# A nanobody interface with a DUF982 domain

## The starting design

The starting design is a 126-residue nanobody that meets its target, a DUF982 domain-containing protein from Alphaproteobacteria, with all three binding loops (CDRs). All structures and changes in binding described here come from computation, not measurement.

Target sequence: MSQYRVLFAKQILGVPFTVGTVEITRARDPERAMRAAALRFARQHGVEDWRERADLAELDGVAAQAS

Starting design: EVQLVESGGGLVQPGGSLRLSCAASGRTFSIIVMAWYRQAPGKGRELVAGIALGDYTDYADSVKGRFTISRDNAKNTLYLQMNSLRPEDTAVYYCVASSWWTEGPDAFAVLEKGYWGQGTLVTVSS

Predicted complex (target, then binder):
Amino acid sequence: MSQYRVLFAKQILGVPFTVGTVEITRARDPERAMRAAALRFARQHGVEDWRERADLAELDGVAAQAS
Amino acid sequence: EVQLVESGGGLVQPGGSLRLSCAASGRTFSIIVMAWYRQAPGKGRELVAGIALGDYTDYADSVKGRFTISRDNAKNTLYLQMNSLRPEDTAVYYCVASSWWTEGPDAFAVLEKGYWGQGTLVTVSS
């Protein structure tokens, strides 16, 4: 299990501008982390789909968890 | 920074098979979307096959049923299995990766500004 940090960005004239960051404290892989982060981002912004508030997402950091 | 190195290209007869590999290094944990592009002599680059989150894959119509894209995240390696090769498949094949991700019909558009390998030549000829 690892801790992941996910950035969410809007594109302005083709340039990504960060609009949010979500930390996923425990995930088995980047795919699960990205999906979990998208759901949390949507929930935090009161929307059903993260793409209502952002255009793109990216992994910004990964740290191994001590279990 | 991500570095991509392709291998597995070569000369093969029509009807033959090749398997391309792409080894990724650097900030590989951030690679979410990967694809193979190709460029035939005198032509533009075209998407051959792409793979994104959830094993979502897409293929150019000209290669469907013949080519299979896959990845091994533990080895940070992307593969393209090419079967039933034709002379029209002759091209330089490029591995492309992006750290950016989105969902929907534009899932592979993020590769426009992605990381590109140097390419591996595939020649299909008698």
């Amino acid at each position: 299990m690892s801790q992941y940090r996910v950035l969410f960005a809007k594109q302005i004239l083709g340039v990504p501008f960060t609009v949010g960051t979500v930390e996923i404290t425990r995930a088995r892989d980047p795919e699960r982390a990205m999906r979990a982060a998208a759901l949390r981002f949507a929930r935090q912004h009161g929307v059903e789909d993260w793409r209502e508030r952002a255009d793109l997402a990216e992994l910004d950091g990964v740290a191994a968890q001590a279990s | 920074e991500v570095q991509l190195v392709e291998s597995g290209g070569g000369l093969v007869q029509p009807g033959g098979s090749l398997r391309l590999s792409c080894a990724a290094s650097g900030r590989t944990f951030s690679i979410i979307v990967m694809a193979w592009y190709r460029q035939a002599p005198g032509k533009g680059r075209e998407l051959v096959a792409g793979i994104a989150l959830g094993d979502y894959t897409d293929y150019a119509d000209s290669v469907k049923g013949r080519f299979t894209i896959s990845r091994d995240n533990a080895k940070n390696t992307l593969y393209l299995q090419m079967n039933s090769l034709r002379p029209e498949d002759t091209a330089v094949y490029y591995c492309v990766a992006s750290s950016w991700w989105t969902e929907g019909p534009d899932a592979f558009a993020v590769l426009e500004k992605g990381y590109w390998g140097q390419g591996t030549l595939v020649t299909v000829s008698s």

Numbering is sequential along each chain and follows no antibody scheme. In CDR1, Arg27 hydrogen-bonds to the backbone of target Asp60, Phe29 rests on target Leu59, Gly61 and Val62, and Ile32 meets target Met34. In CDR2, Leu53 lies against target Glu31 and Met34. CDR3 residues Ser99 to Glu103 run along the target strand spanning Asp55 to Glu58 and reach the neighbouring helices. Each candidate modifies the working design, meaning the best design so far.

## The loops and the target strand

Introducing D55S into the binder leaves its predicted affinity about the same. Neither aspartate nor serine at this CDR2 position makes a lasting target contact, so the charge appears to matter little.

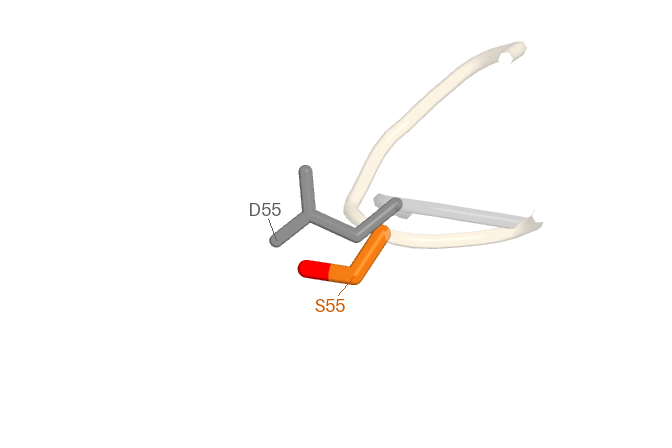
D55S, with the old side chain gray and the new orange; target residues, blue in close-ups, are too distant to appear here. Here and below, any dashes link polar atoms that lie close in one sampled model; a bond that most other predictions lack is treated as absent in the text.

The prediction for T102S places it below the working design. Binder Thr102 hydrogen-bonds to the backbone of target Asp55, whereas the serine candidate cannot be placed reliably. Serine keeps the hydroxyl but lacks the methyl group, which may help orient it.

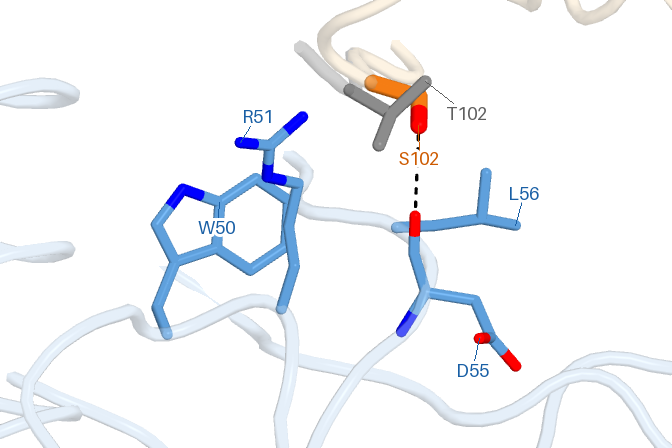
T102S beside target Trp50, Arg51, Asp55 and Leu56.

S99R probably makes no real difference to modelled affinity. Binder Ser99 touches and hydrogen-bonds to target Glu58, and arginine forms a salt bridge with the same residue. One polar interaction seems to replace another of similar worth, and Ser99 stays.

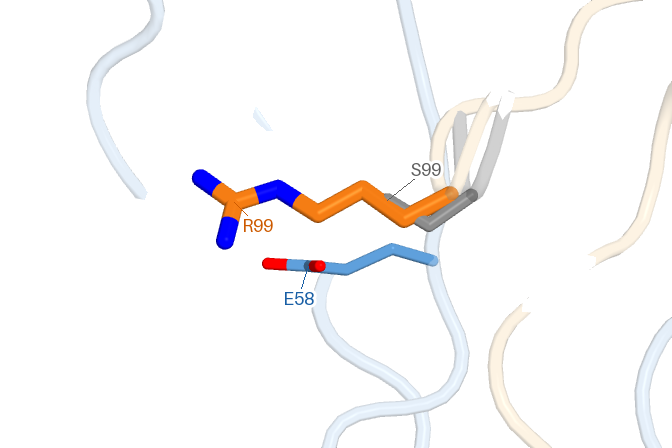
S99R beside target Glu58.

For F29Q+W101T, binding is expected to fall sharply. Besides the strand contacts of Phe29, the binder gives up Trp101, which lies among target Met34, Ala38, Trp50 and Ala57 and pairs its backbone with that of Ala57. No dependable pose emerges. Losing aromatic surface is a plausible cause, though the two substitutions cannot be separated.

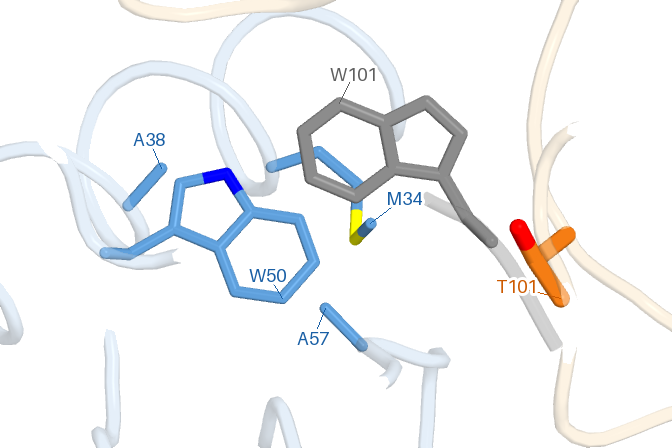
W101T with target Met34, Ala38, Trp50 and Ala57.

Introducing V110G lowers predicted affinity. Val110, in CDR3, only grazes target Leu56, and the placement of the glycine candidate is uncertain. So slight a contact hardly explains the loss; glycine may instead loosen the loop.

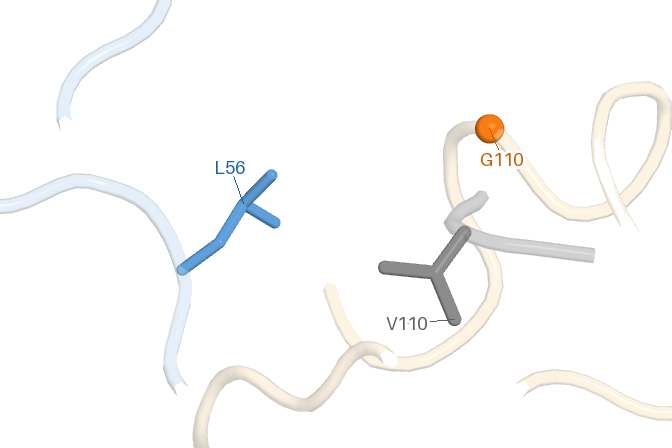
V110G beside target Leu56.

R27A+W100L is computed to rank below the working design. Binder Arg27 bonds to the backbone of target Asp60, while Trp100 covers target Ala9, Pro16, Leu56, Ala57 and Glu58. The new contacts cannot be established. Leucine presumably covers less of this surface, but either substitution could be responsible.

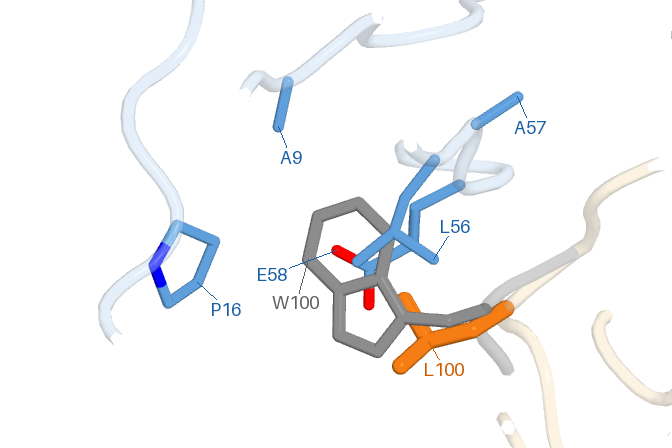
W100L with target Ala9, Pro16, Leu56, Ala57 and Glu58.

## CDR3 and its flanks

K113L reads as a probable gain in predicted affinity. Binder Lys113 has no stable target contact, whereas leucine brushes target Gln11, Gly14, Pro16 and Leu56. Elsewhere, binder Glu103 gains a salt bridge with target Arg35. A hydrophobic side chain may suit this largely nonpolar patch better than a charged one, although the contact is light. Leu113 enters the working design.

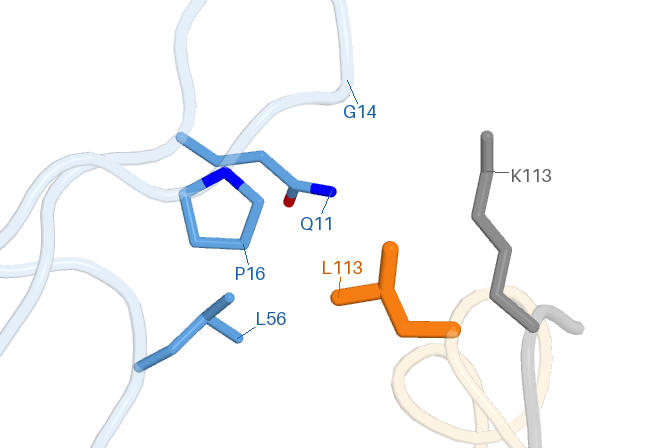
K113L with target Gln11, Gly14, Pro16 and Leu56.

For E103Y, the model expects binding to drop steeply. Binder Glu103 sits near the like charge of target Asp49, but it pairs with Arg35 and hydrogen-bonds to Trp50 of the target. Tyrosine bonds to Asp49, leans on Trp50 and preserves the contacts with target Arg51. The lost salt bridge and Trp50 hydrogen bond apparently outweigh any relief from repulsion.

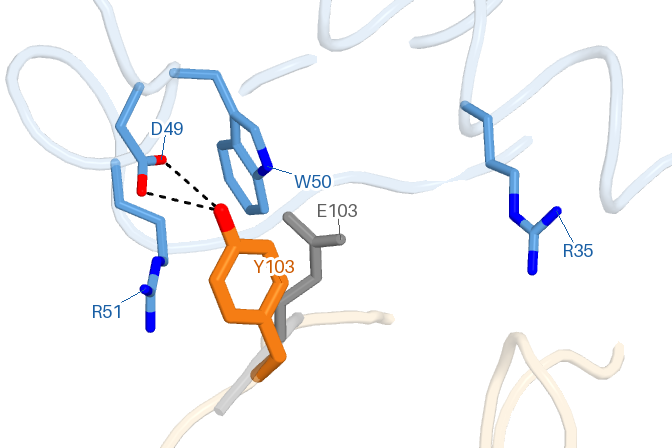
E103Y with target Arg35, Asp49, Trp50 and Arg51.

Introducing T102V weakens modelled binding. Valine has nearly the shape of threonine and rests against target Leu56, but it cannot make the side-chain hydrogen bond to the backbone of target Asp55. Together with the serine result, this suggests that the position needs both hydroxyl and methyl.

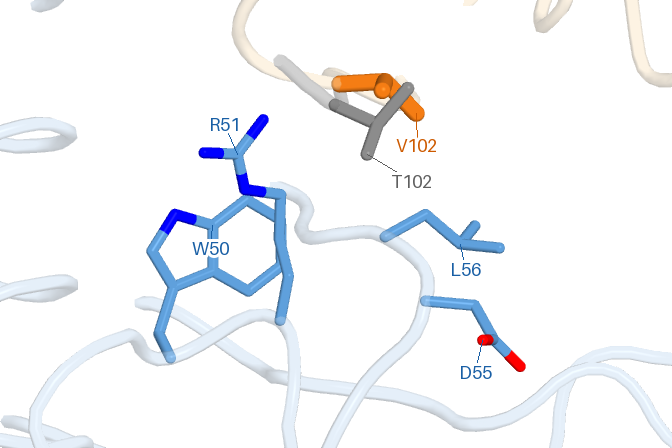
T102V beside target Trp50, Arg51, Asp55 and Leu56.

The calculation puts F29Y+G104W behind the working design. Binder Tyr29 contacts target Gly61 and Val62, just as Phe29 now does. Binder Gly104 skims target Arg51, and tryptophan there forms a backbone hydrogen bond to it. These contacts do not account for the loss.

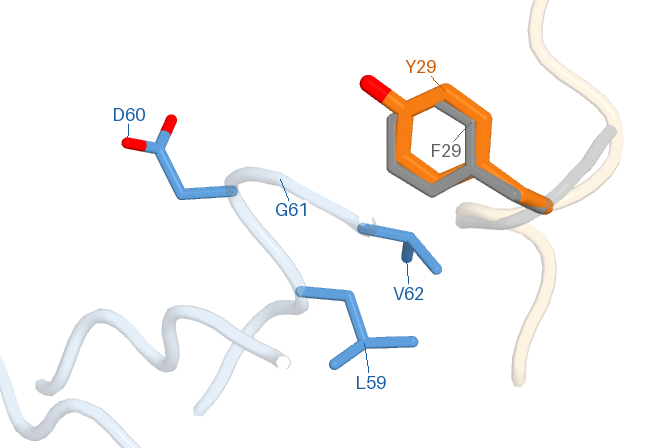
F29Y with target Leu59, Asp60, Gly61 and Val62.

W100G+W101F probably brings a large loss of computed affinity. Glycine removes the binder ring that covers the target strands, phenylalanine shrinks the one that reaches the helices, and the complex has no reliable arrangement. The tryptophans may form the nonpolar core of the interface, though this candidate cannot apportion their roles.

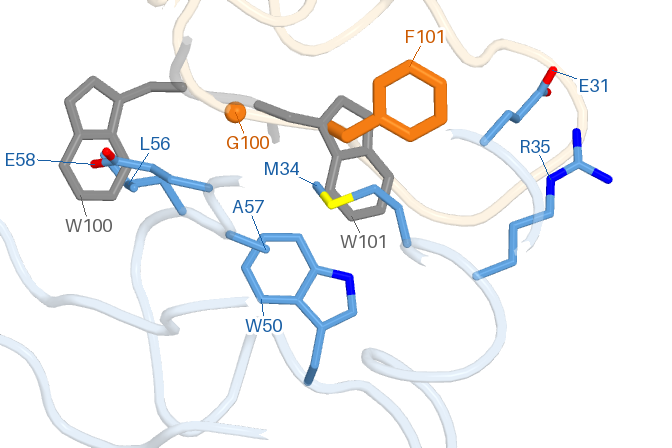
W100G+W101F with target Glu31, Met34, Arg35, Trp50, Leu56, Ala57 and Glu58.

With T102S+L113S, binding is expected to fall a long way. Neither the bond from binder Thr102 to target Asp55 nor the light contacts of Leu113 can be traced in the uncertain structure. T102S alone is less damaging in the starting design, which hints that losing leucine adds to the cost.

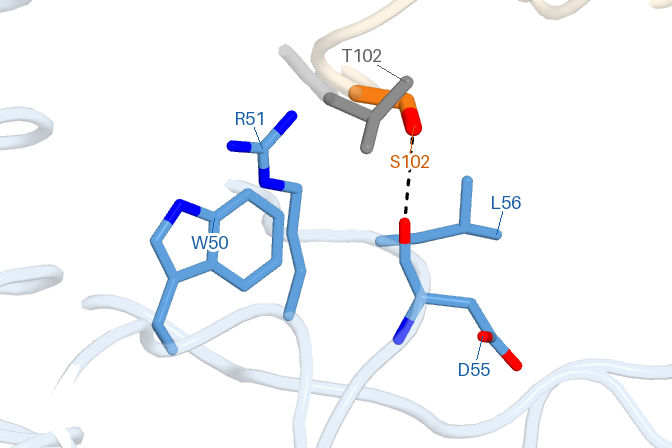
T102S with target Trp50, Arg51, Asp55 and Leu56.

Introducing T102I reduces predicted affinity. Isoleucine makes only glancing contact with target Asp55 and Leu56, in place of threonine's hydrogen bond. As with valine, a branched hydrocarbon seems a poor partner for a polar backbone group.

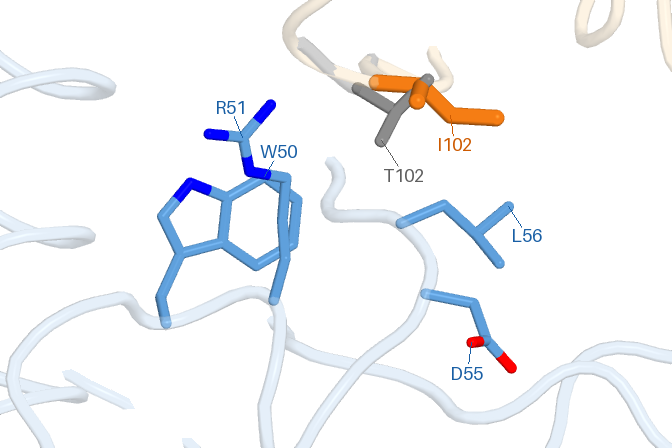
T102I beside target Trp50, Arg51, Asp55 and Leu56.

## CDR1 and CDR2

The prediction for I32N+D55S places it above the working design. Binder Ile32, by now resting on target Leu59, becomes an asparagine with no persistent contact, and binder position 55 still has none. Elsewhere, Trp100 gains target Leu7 while Leu53 loses target Met34. The earlier neutrality of D55S points tentatively to I32N, but the local contacts do not explain the gain. Both substitutions are carried forward.

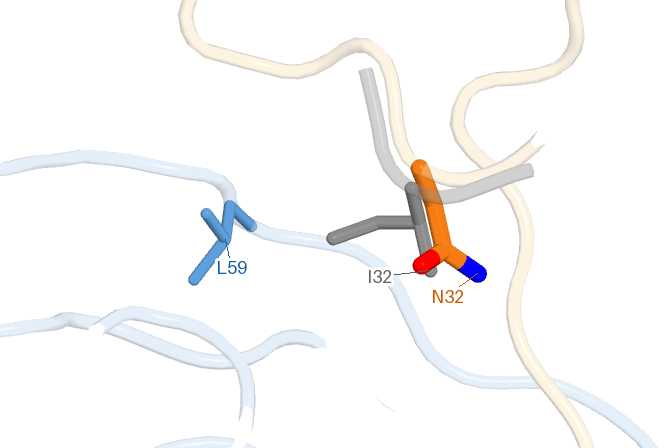
I32N beside target Leu59.

L53W is a likely gain in modelled affinity. Binder Leu53 contacts target Pro30 and Glu31, whereas tryptophan contacts Pro30 alone. In CDR1, Arg27 gains a salt bridge with target Asp60 and Phe29 settles against the same residue, while binder Glu103 loses its bridge to target Arg35. Aromatic rings often sit well on proline, so the benefit may be local, or it may come from the shift at CDR1. Trp53 is retained.

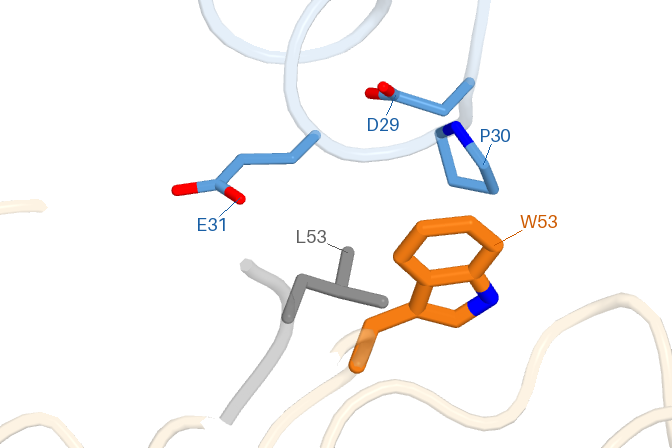
L53W with target Asp29, Pro30 and Glu31.

## The centre and base of CDR3

For W101F, the model expects much weaker binding. Phenylalanine keeps the backbone pairing with target Ala57 and the contacts with target Met34 and Trp50, but no longer packs against Arg35, Ala38 or Ala57. Binder Glu103 also loses its packing against Trp50, and new hydrogen bonds from binder Arg27 and Gly54 do not compensate. This single substitution suggests that the site needs the full double ring of tryptophan.

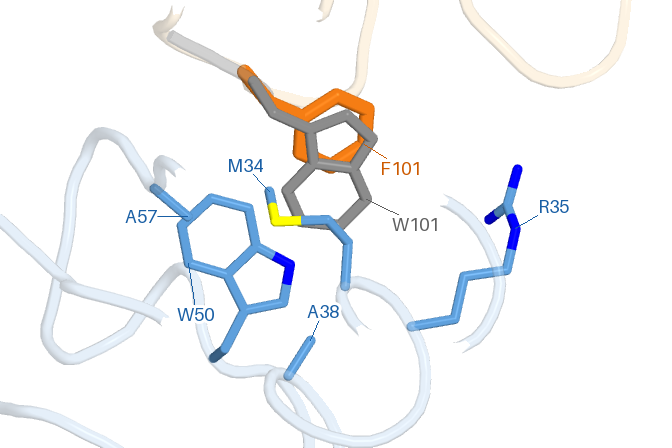
W101F with target Met34, Arg35, Ala38, Trp50 and Ala57.

Introducing W100K+T102I greatly lowers predicted affinity. Binder Trp100 spans the target strands, and Thr102 now touches target Trp50 as well as bonding to target Asp55; their replacements cannot be positioned with confidence. A charge on the mostly nonpolar strand surface plausibly compounds the loss of the hydroxyl.

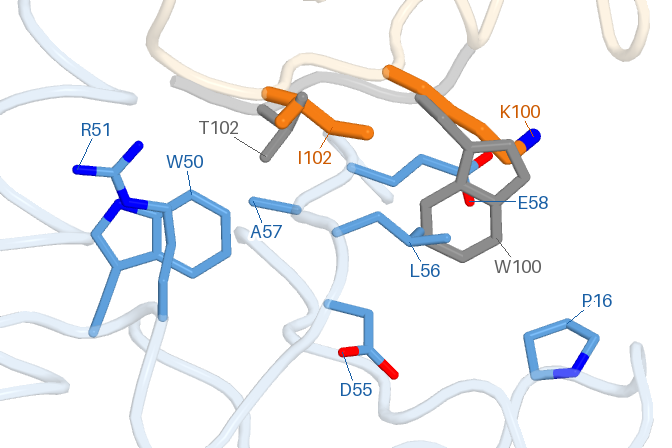
W100K+T102I with target Pro16, Trp50, Arg51, Asp55, Leu56, Ala57 and Glu58.

L113T is computed to fall far below the working design. Threonine loses leucine's light contacts with target Gln11, Gly14, Pro16 and Leu56. The Arg27 salt bridge and Phe29 contact with target Asp60 also disappear, as does the packing of Ser99 on target Glu58, although Glu103 regains its bridge to target Arg35 and its packing on Arg51. Leu113 may therefore help seat the whole binder.

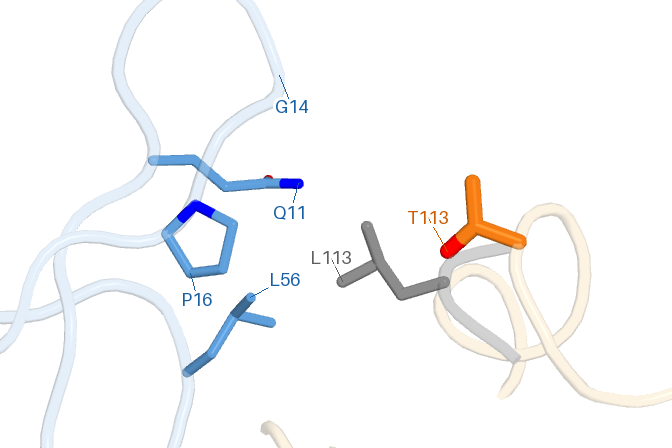
L113T with target Gln11, Gly14, Pro16 and Leu56.

## The interface as a whole

The best design overall carries I32N+L53W+D55S+K113L. Its interface is modelled with confidence, and its predicted binding is far better than that of the starting design.

Final design: EVQLVESGGGLVQPGGSLRLSCAASGRTFSINVMAWYRQAPGKGRELVAGIAWGSYTDYADSVKGRFTISRDNAKNTLYLQMNSLRPEDTAVYYCVASSWWTEGPDAFAVLELGYWGQGTLVTVSS

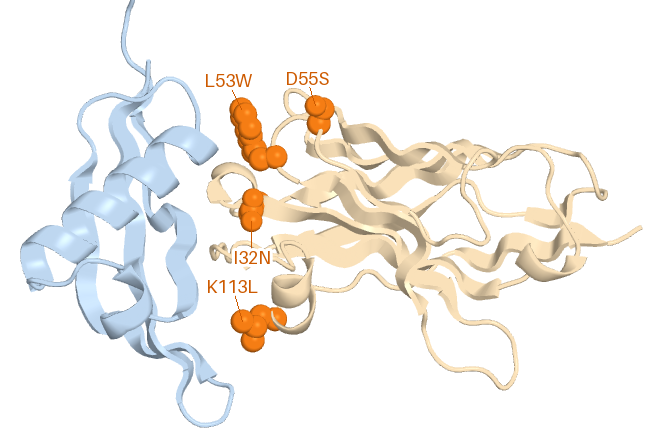
The final complex, with the target pale blue, the binder pale orange and side chains that differ from the start as orange spheres.

The predictions favor an interface carried by four consecutive CDR3 residues. Trp100 covers the target strands, Trp101 fills the space between strand and helices, Thr102 offers a hydroxyl to the backbone of target Asp55, and Glu103 hydrogen-bonds to target Trp50 and Arg51. Around this core, they favor leucine at binder position 113 and tryptophan at 53, against target Pro30, along with Asn32 and Ser55 as a pair. Position 99 accepts serine or arginine opposite target Glu58. Binder Arg27 and Phe29 engage the region around target Asp60, though neither is tested alone.

The substitutions to avoid, on these predictions, are those that shrink either CDR3 tryptophan, strip Thr102 of its hydroxyl or methyl, or place tyrosine at 103, glycine at 110 or a small polar residue at 113.